How do you bind a surface where leucines, which invite nonpolar contact, lie beside charged side chains and exposed backbone that need polar partners? That is the problem at this largely helical site on an RRM domain-containing protein from flowering plants (Mesangiospermae). Every complex we discuss is a computed model, and every outcome is a prediction drawn from it rather than a measurement.

Here is the target: MDCVVQNYTAGNPAPVLYVKNLAKDVIADDFYYIFGSLFGSVEAAKSGLQVKLMQEGRMRGQAFLTFPSIELAHLALNRVNGYVLKGKPMIIQFGRNPLLLKLDLVHLLYNR

And here is our starting antibody Fv: VH: QVQLQESGAEVMKPGASVKISCKATGYTSNNYFMEWVKQRPGHGLEWIGEINPGNGRTYYNEKFKGKATFTADTSSNTAYMQLSSLTSEDSAVYYCARMTIQGMYWGQGTTLTVSS VL: DIELTQSPATLSVTPGDSVSLSCRASQSVSKLLHWYQQKSHESPRLLIKYATKLESGIPSRFSGSGSGTDFTLSINSVETEDFGMYFCQQLAGKTYTFGGGTKLEIK

A model of the two together, with the target as the first chain:
Amino acid sequence: MDCVVQNYTAGNPAPVLYVKNLAKDVIADDFYYIFGSLFGSVEAAKSGLQVKLMQEGRMRGQAFLTFPSIELAHLALNRVNGYVLKGKPMIIQFGRNPLLLKLDLVHLLYNR
Amino acid sequence: QVQLQESGAEVMKPGASVKISCKATGYTSNNYFMEWVKQRPGHGLEWIGEINPGNGRTYYNEKFKGKATFTADTSSNTAYMQLSSLTSEDSAVYYCARMTIQGMYWGQGTTLTVSS
Amino acid sequence: DIELTQSPATLSVTPGDSVSLSCRASQSVSKLLHWYQQKSHESPRLLIKYATKLESGIPSRFSGSGSGTDFTLSINSVETEDFGMYFCQQLAGKTYTFGGGTKLEIK
Repeated sequence: MDCVVQNYTAGNPAPVLYVKNLAKDVIADDFYYIFGSLFGSVEAAKSGLQVKLMQEGRMRGQAFLTFPSIELAHLALNRVNGYVLKGKPMIIQFGRNPLLLKLDLVHLLYNR
Repeated sequence: QVQLQESGAEVMKPGASVKISCKATGYTSNNYFMEWVKQRPGHGLEWIGEINPGNGRTYYNEKFKGKATFTADTSSNTAYMQLSSLTSEDSAVYYCARMTIQGMYWGQGTTLTVSS
Repeated sequence: DIELTQSPATLSVTPGDSVSLSCRASQSVSKLLHWYQQKSHESPRLLIKYATKLESGIPSRFSGSGSGTDFTLSINSVETEDFGMYFCQQLAGKTYTFGGGTKLEIK
């Protein structure tokens, strides 16, 4: 059911995508293949896309995808949200990578 | 340099179907999105939708669902758009355009005339 | 769908004038907006991507600004080759709509 504009349901644009509902056998290379079309090659996707795949704990079946820019993350969300990967449709929204947030804060503190 | 070559102009009768092709040369990877755009005089540019040739996934503007069908043949680097149940409102120039984060390369356009 | 409203519909200028073309979105598109030029009997040509980034090979007299709902394409010192149609396109919605266009013509 599409009762609202997608960007409202996806949250505020950010360079990080939060991916849920992943099949348990998903690996990082699956994302490089999927996003190869956006980047122009699988090799370009490997260079431009950071994948943090959660394989254990309560976050299992989830991933954070960090793009080179907010605009690229937005385009990626538009093209891939709901794509069936290994039998399960991915649920994608804008998010923040907790690790990158920590590193940004540390960087800020050290560069003062 | 990537080039997109579309099939030639078509003159069709109402109710027929037509298949427009878009062949990519100078680049053989199937890693891009192929966009389809309609242009009628006085109506500007309308986005019809897109196909990812690498996995066959399609996205359609709701206005064109049931009218347009996208396919791709990766062995020939050719994307196709089929338009069904043609009417005079389908008379237009149809563009394909290759899209990645690096930019857009447009085909030369295919003129479709639907007349009785 | 996200509607894009371009203004003015027609802009008549003398070569050497500087001009601004407006594109307004019905809701935020962030910076997911491209600008195209289309001359008579030609395919569209990408000028500005992601609201502000000049496409390779496009003269520096072209520039783009804006984010969200209000966007501007500026041409500093219009040259005779610049006359034609200009379109904006958004890629934030599920349908990647175009504006109605602005015709840039010689006065």

Numbering runs sequentially along each chain. Antibody residues carry the label VH or VL; unlabelled residues belong to the target. The parent sequence is the best design at any given moment.

We begin in CDR-H1 with VH p.Tyr27Gly and VH p.Phe33Leu, which together score below the parent sequence. VH Tyr27 hydrogen-bonds to the Gly40 backbone, and VH Phe33 rests against Ser37, Leu38 and Arg79. The variant has no reliable modelled position, so we can only infer a cost from losing the hydroxyl, the flat rings, or both.

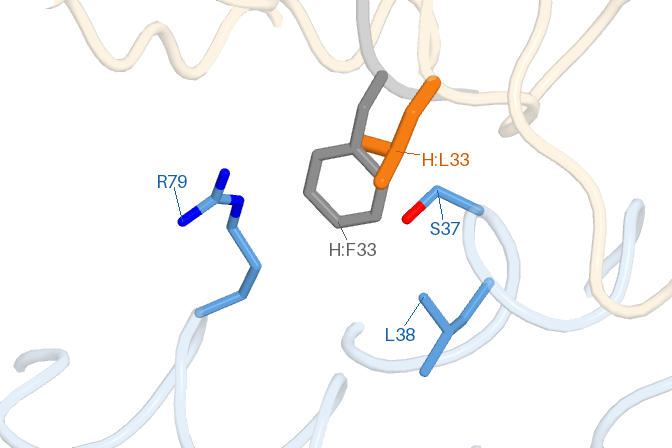
VH p.Phe33Leu beside Ser37, Leu38 and Arg79, with the old side chain gray, the new one orange and target residues blue. Each close-up shows one of several predicted models, with close polar atoms joined by dashes; only those that persist from model to model count as bonds in the text.

Pair VH p.Arg57Asp with VL p.Ser30Asn, and the variant scores far below the parent. From CDR-H2, VH Arg57 bonds to the backbone of Val80 and Asn81 and lies against Tyr83, whereas VL Ser30 only grazes His74. The new geometry is uncertain, but a short carboxylate cannot donate arginine's hydrogen bonds, a plausible contributor.

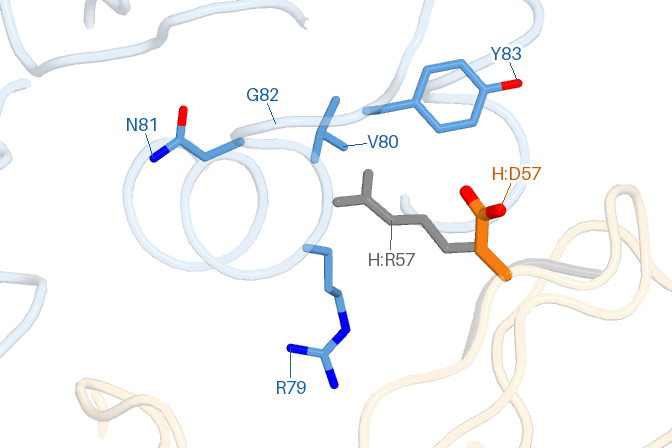
VH p.Arg57Asp overlaid on the parent complex, with Arg79 through Tyr83.

VH p.Ile101Thr with VL p.Tyr50Met also scores far below. VH Ile101, in CDR-H3, nestles among Leu38, Phe39 and Leu72 and bonds backbone to backbone with Leu38; VL Tyr50, in CDR-L2, covers Glu71 and Leu75. No dependable complex emerges, and either smaller replacement might leave hydrophobic surface uncovered.

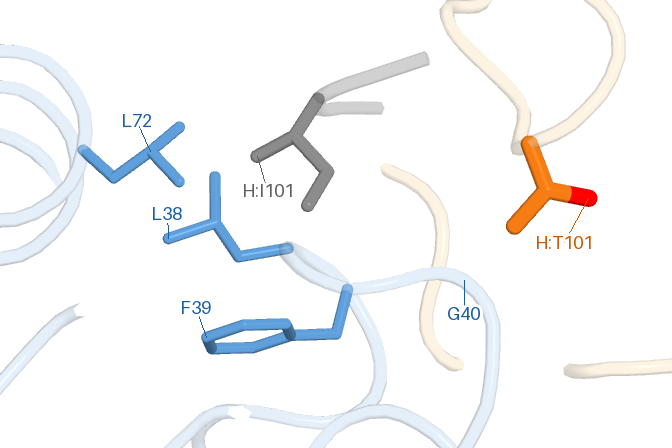
VH p.Ile101Thr overlaid on the parent complex, near Leu38, Phe39 and Leu72.

On its own, VH p.Phe33Tyr scores far below the parent. All we add is a hydroxyl on the ring that meets Ser37, Leu38 and Arg79. Perhaps it finds no room or no partner, though the variant's placement is too doubtful to tell.

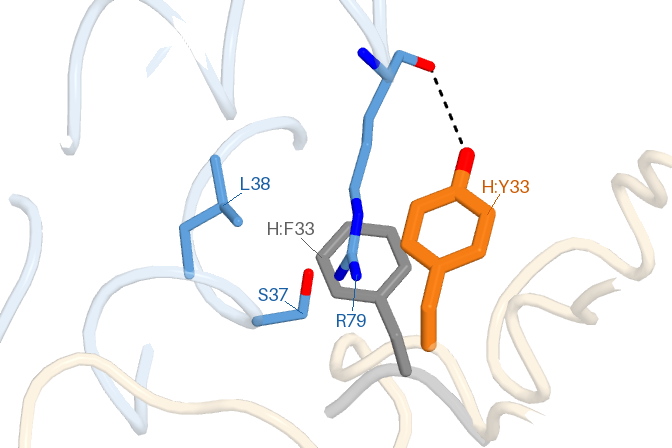
VH p.Phe33Tyr with Ser37, Leu38 and Arg79.

In CDR-L3, VL p.Thr95Pro scores far below the parent too. The threonine has no consistent target contact and the variant no trustworthy orientation, so contacts don't explain this. Proline restricts the backbone and may distort the loop.

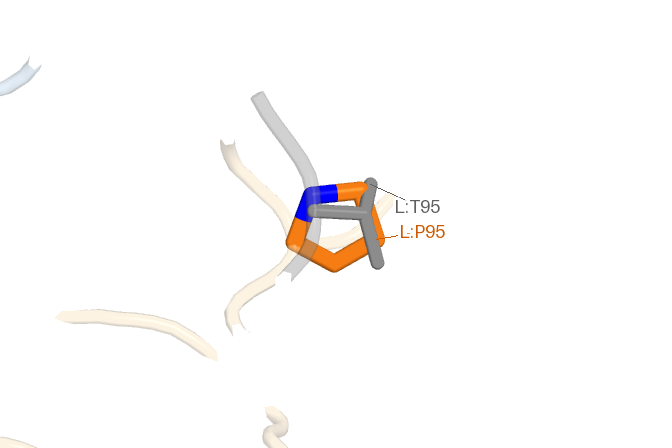
VL p.Thr95Pro, with no target residue near enough to show.

Combining VH p.Ser29Asn and VH p.Ile101Asn gives a variant that scores far below the parent. VH Ser29 merely brushes Gly40, while VH Ile101 fills the patch of Leu38, Phe39 and Leu72. An amide probably suits that patch poorly, but the new contacts are unresolved and the mutations come together.

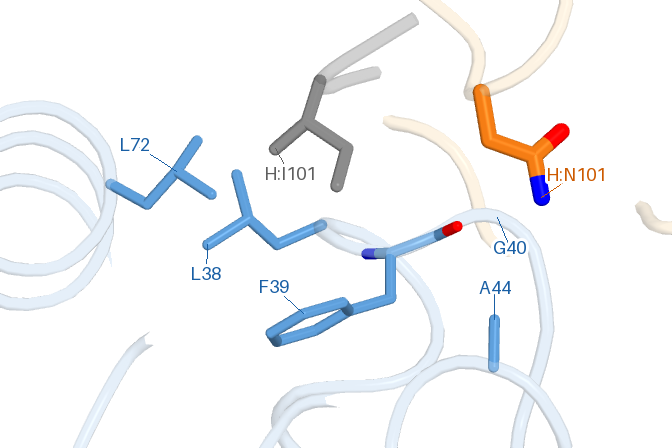
VH p.Ile101Asn superimposed on the parent complex, with Leu38, Phe39 and Leu72.

Now VL p.Tyr96Phe, which scores above the parent. This CDR-L3 ring gives up its hydrogen bond to Arg79 but still lies against it. The VL Gly93 backbone now bonds to Arg79 and VL Lys94 to the Asn78 backbone, while VH Tyr59 loses its bond to the Arg79 backbone. Removing the hydroxyl may let the loop settle more favorably. We carry this mutation forward.

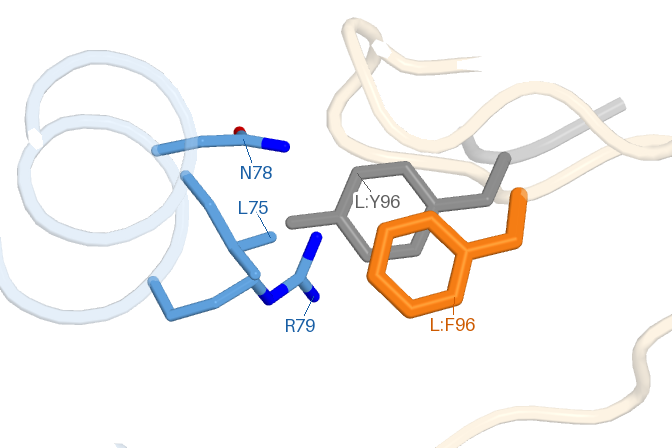
VL p.Tyr96Phe beside Leu75, Asn78 and Arg79.

VH p.Asn52Arg plus VL p.Phe96Met scores below this new parent sequence. Where VH Asn52 only skims Ser37, arginine bonds to it and to the Ile34 backbone, and meets Tyr83. But VH Arg57 loses Tyr83, and the methionine scarcely reaches Arg79. The added contacts apparently don't repay the losses.

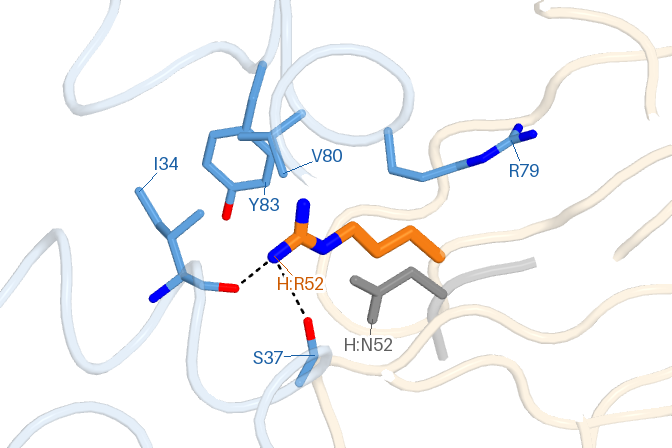
VH p.Asn52Arg among Ile34, Ser37 and Tyr83.

With VH p.Phe33Leu and VH p.Met99Asp, the variant scores far below the parent. Both original side chains press against Leu38 and Arg79. You might expect aspartate to pair with that arginine, but no credible arrangement emerges; burying a charge beside leucine may be costly, as may losing the ring.

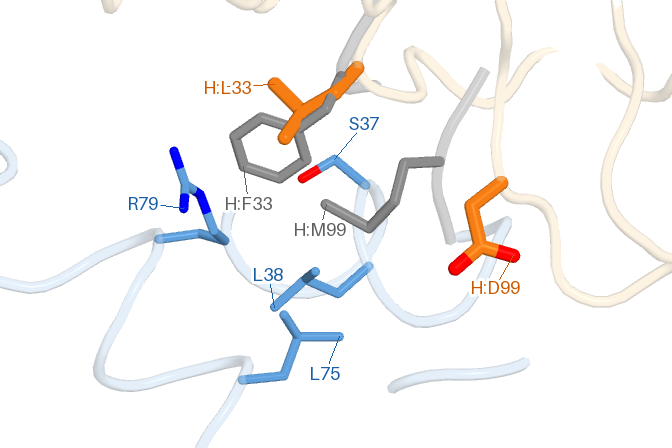
VH p.Phe33Leu and VH p.Met99Asp overlaid on the parent complex, with Ser37, Leu38, Leu75 and Arg79.

Next, VH p.Thr100Asp joins VL p.Lys94Phe, scoring far below the parent. VH Thr100 lightly touches Ser37, Leu38 and Gly40, while VL Lys94 bonds to the Asn78 backbone and, through its own backbone, to Arg79. A phenyl ring cannot replace lysine's side-chain bond, although without a reliable structure we can't apportion the loss.

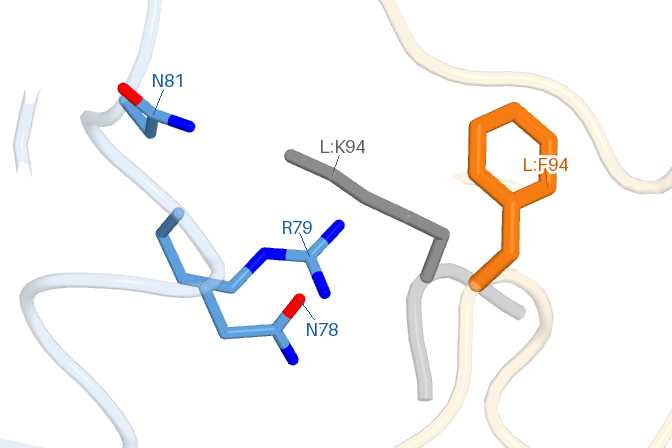
VL p.Lys94Phe superimposed on the parent complex, near Asn78, Arg79 and Asn81.

VL p.Ser30Leu with VL p.Ala92Gly scores far above the parent. In CDR-L1, leucine lies against Glu71 and His74, where serine hardly reaches the histidine. In CDR-L3, glycine keeps alanine's backbone bond to Asn78 and adds one to His74. The VL Lys31 backbone also gains a bond to Glu71, though VL Leu32 and VL Leu91 release Leu75. More nonpolar surface and a more pliable loop may both help, and both mutations enter the parent sequence.

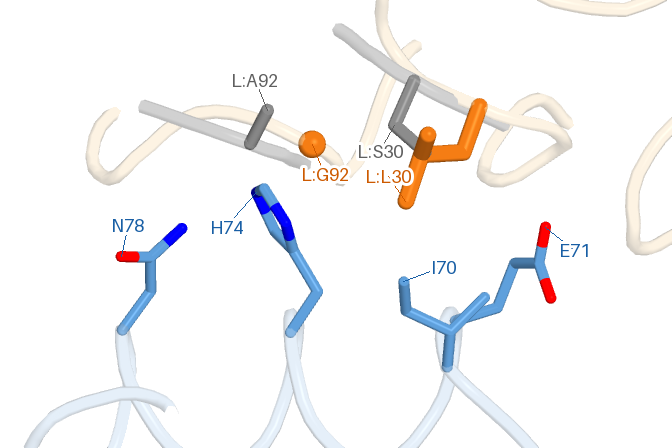
VL p.Ser30Leu and VL p.Ala92Gly with Ile70, Glu71, His74 and Asn78.

VH p.Asn55Ser scores about level with that parent. Either side chain sits against Tyr83, suggesting that this CDR-H2 contact doesn't need the amide. We keep asparagine.

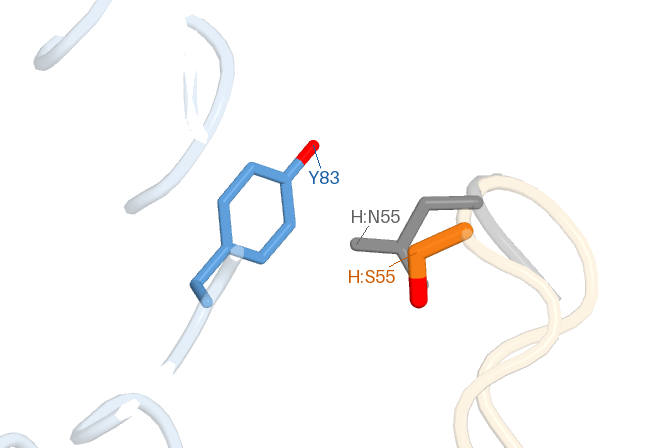
VH p.Asn55Ser next to Tyr83.

Further along that loop, VH p.Tyr59Asp scores below the parent. Tyrosine makes only glancing contact with Arg79, and aspartate makes no lasting target contact, despite its complementary charge. It may simply be too short. VH Asn31 also slips away from Gly36, Gly40 and Ser41.

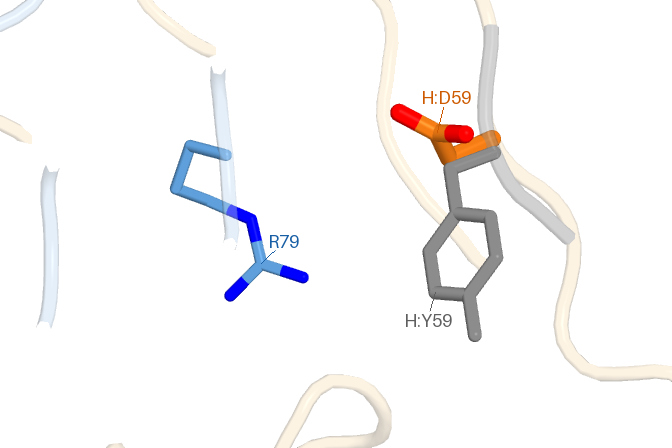
VH p.Tyr59Asp and Arg79.

Take VH p.Thr100Ile together with VL p.Leu30Asn, and the variant scores below the parent. Isoleucine meets Leu38 where threonine meets Gly40, and VH Tyr27 loses its Gly40 backbone bond as VH Arg98 gains one. Asparagine trades leucine's packing against Glu71 and His74 for a hydrogen bond to His74, possibly a poor exchange.

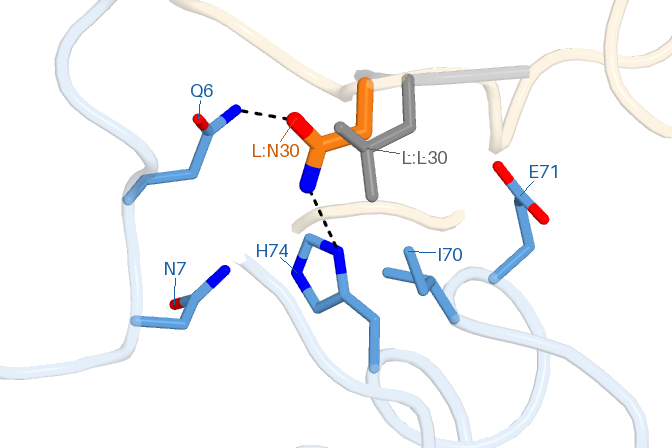
VL p.Leu30Asn near Ile70, Glu71 and His74.

VH p.Met99Leu with VH p.Thr100Ile scores roughly even with the parent, which we retain. Leucine, like methionine, only brushes Ser37, Leu75 and Arg79, now Leu38 too, and isoleucine again shifts contact from Gly40 to Leu38. That points toward VL p.Leu30Asn as the previous variant's problem, without isolating it.

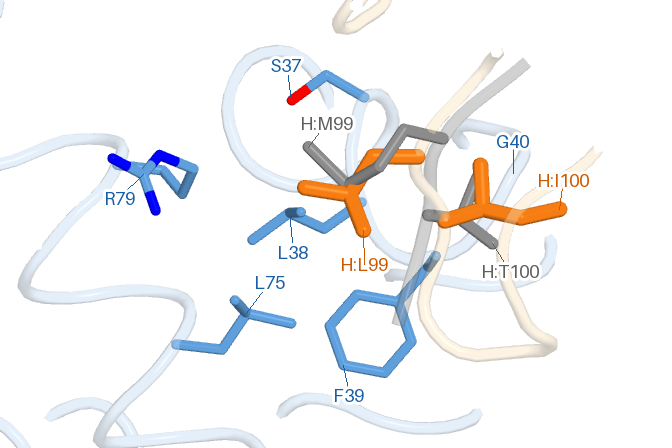
VH p.Met99Leu and VH p.Thr100Ile with Ser37 through Gly40, Leu75 and Arg79.

The pairing of VH p.Phe33Tyr and VH p.Asn52Leu scores far below the parent. The hydroxyl that fares badly alone returns to the ring beside Leu38 and Arg79, and leucine cannot reproduce the bond from VH Asn52 to Ser37. Both could matter; the variant's own contacts remain uncertain.

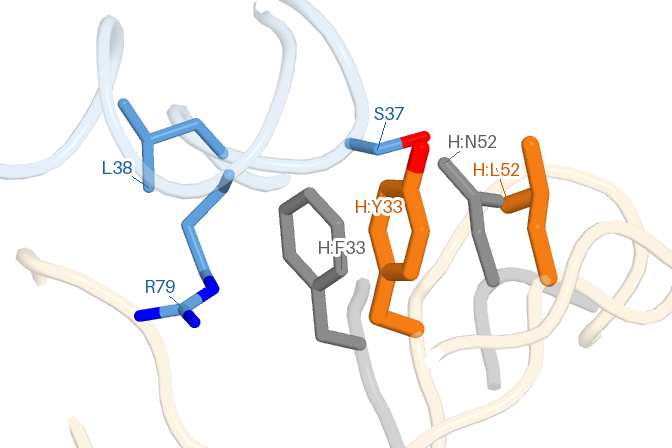
VH p.Phe33Tyr and VH p.Asn52Leu overlaid on the parent complex, with Ser37, Leu38 and Arg79.

So the best design carries VL p.Ser30Leu, VL p.Ala92Gly and VL p.Tyr96Phe, with VH unchanged. It scores far above the start, and its interface is predicted with confidence.

Here is its sequence: VH: QVQLQESGAEVMKPGASVKISCKATGYTSNNYFMEWVKQRPGHGLEWIGEINPGNGRTYYNEKFKGKATFTADTSSNTAYMQLSSLTSEDSAVYYCARMTIQGMYWGQGTTLTVSS VL: DIELTQSPATLSVTPGDSVSLSCRASQSVLKLLHWYQQKSHESPRLLIKYATKLESGIPSRFSGSGSGTDFTLSINSVETEDFGMYFCQQLGGKTFTFGGGTKLEIK

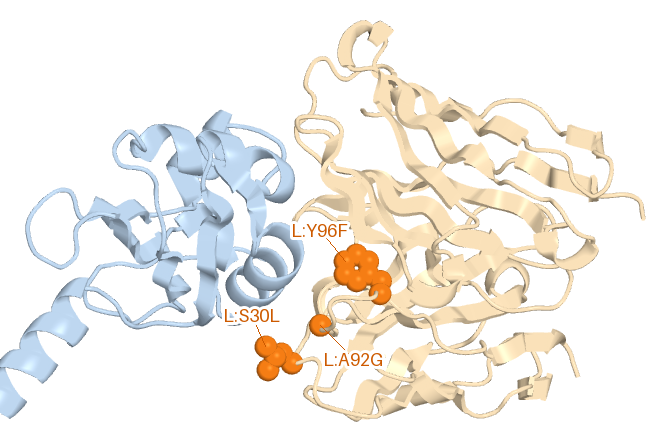
The whole final complex, target pale blue and antibody pale orange, with side chains that differ from the start as orange spheres.

What, then, does this target want? Around Arg79, the predictions favor plain aromatic rings at VH Phe33 and VL Phe96, alongside a salt bridge from VH Glu50, which no variant tests. They favor hydrophobic VH Ile101 against Leu38, Phe39 and Leu72, and a long hydrogen-bond donor, VH Arg57, along the backbone from Arg79 to Asn81. On the helix bearing Glu71, His74 and Asn78, they favor nonpolar VL Leu30 together with tiny VL Gly92. Apart from the rings, these preferences rest on paired mutations.

The predictions argue against hydroxyls on those rings, polar replacements for VH Ile101, proline at VL position 95, and aspartate at the VH positions tried. With Arg79 in the site an extra acid looks tempting, yet every variant that adds one scores below its parent.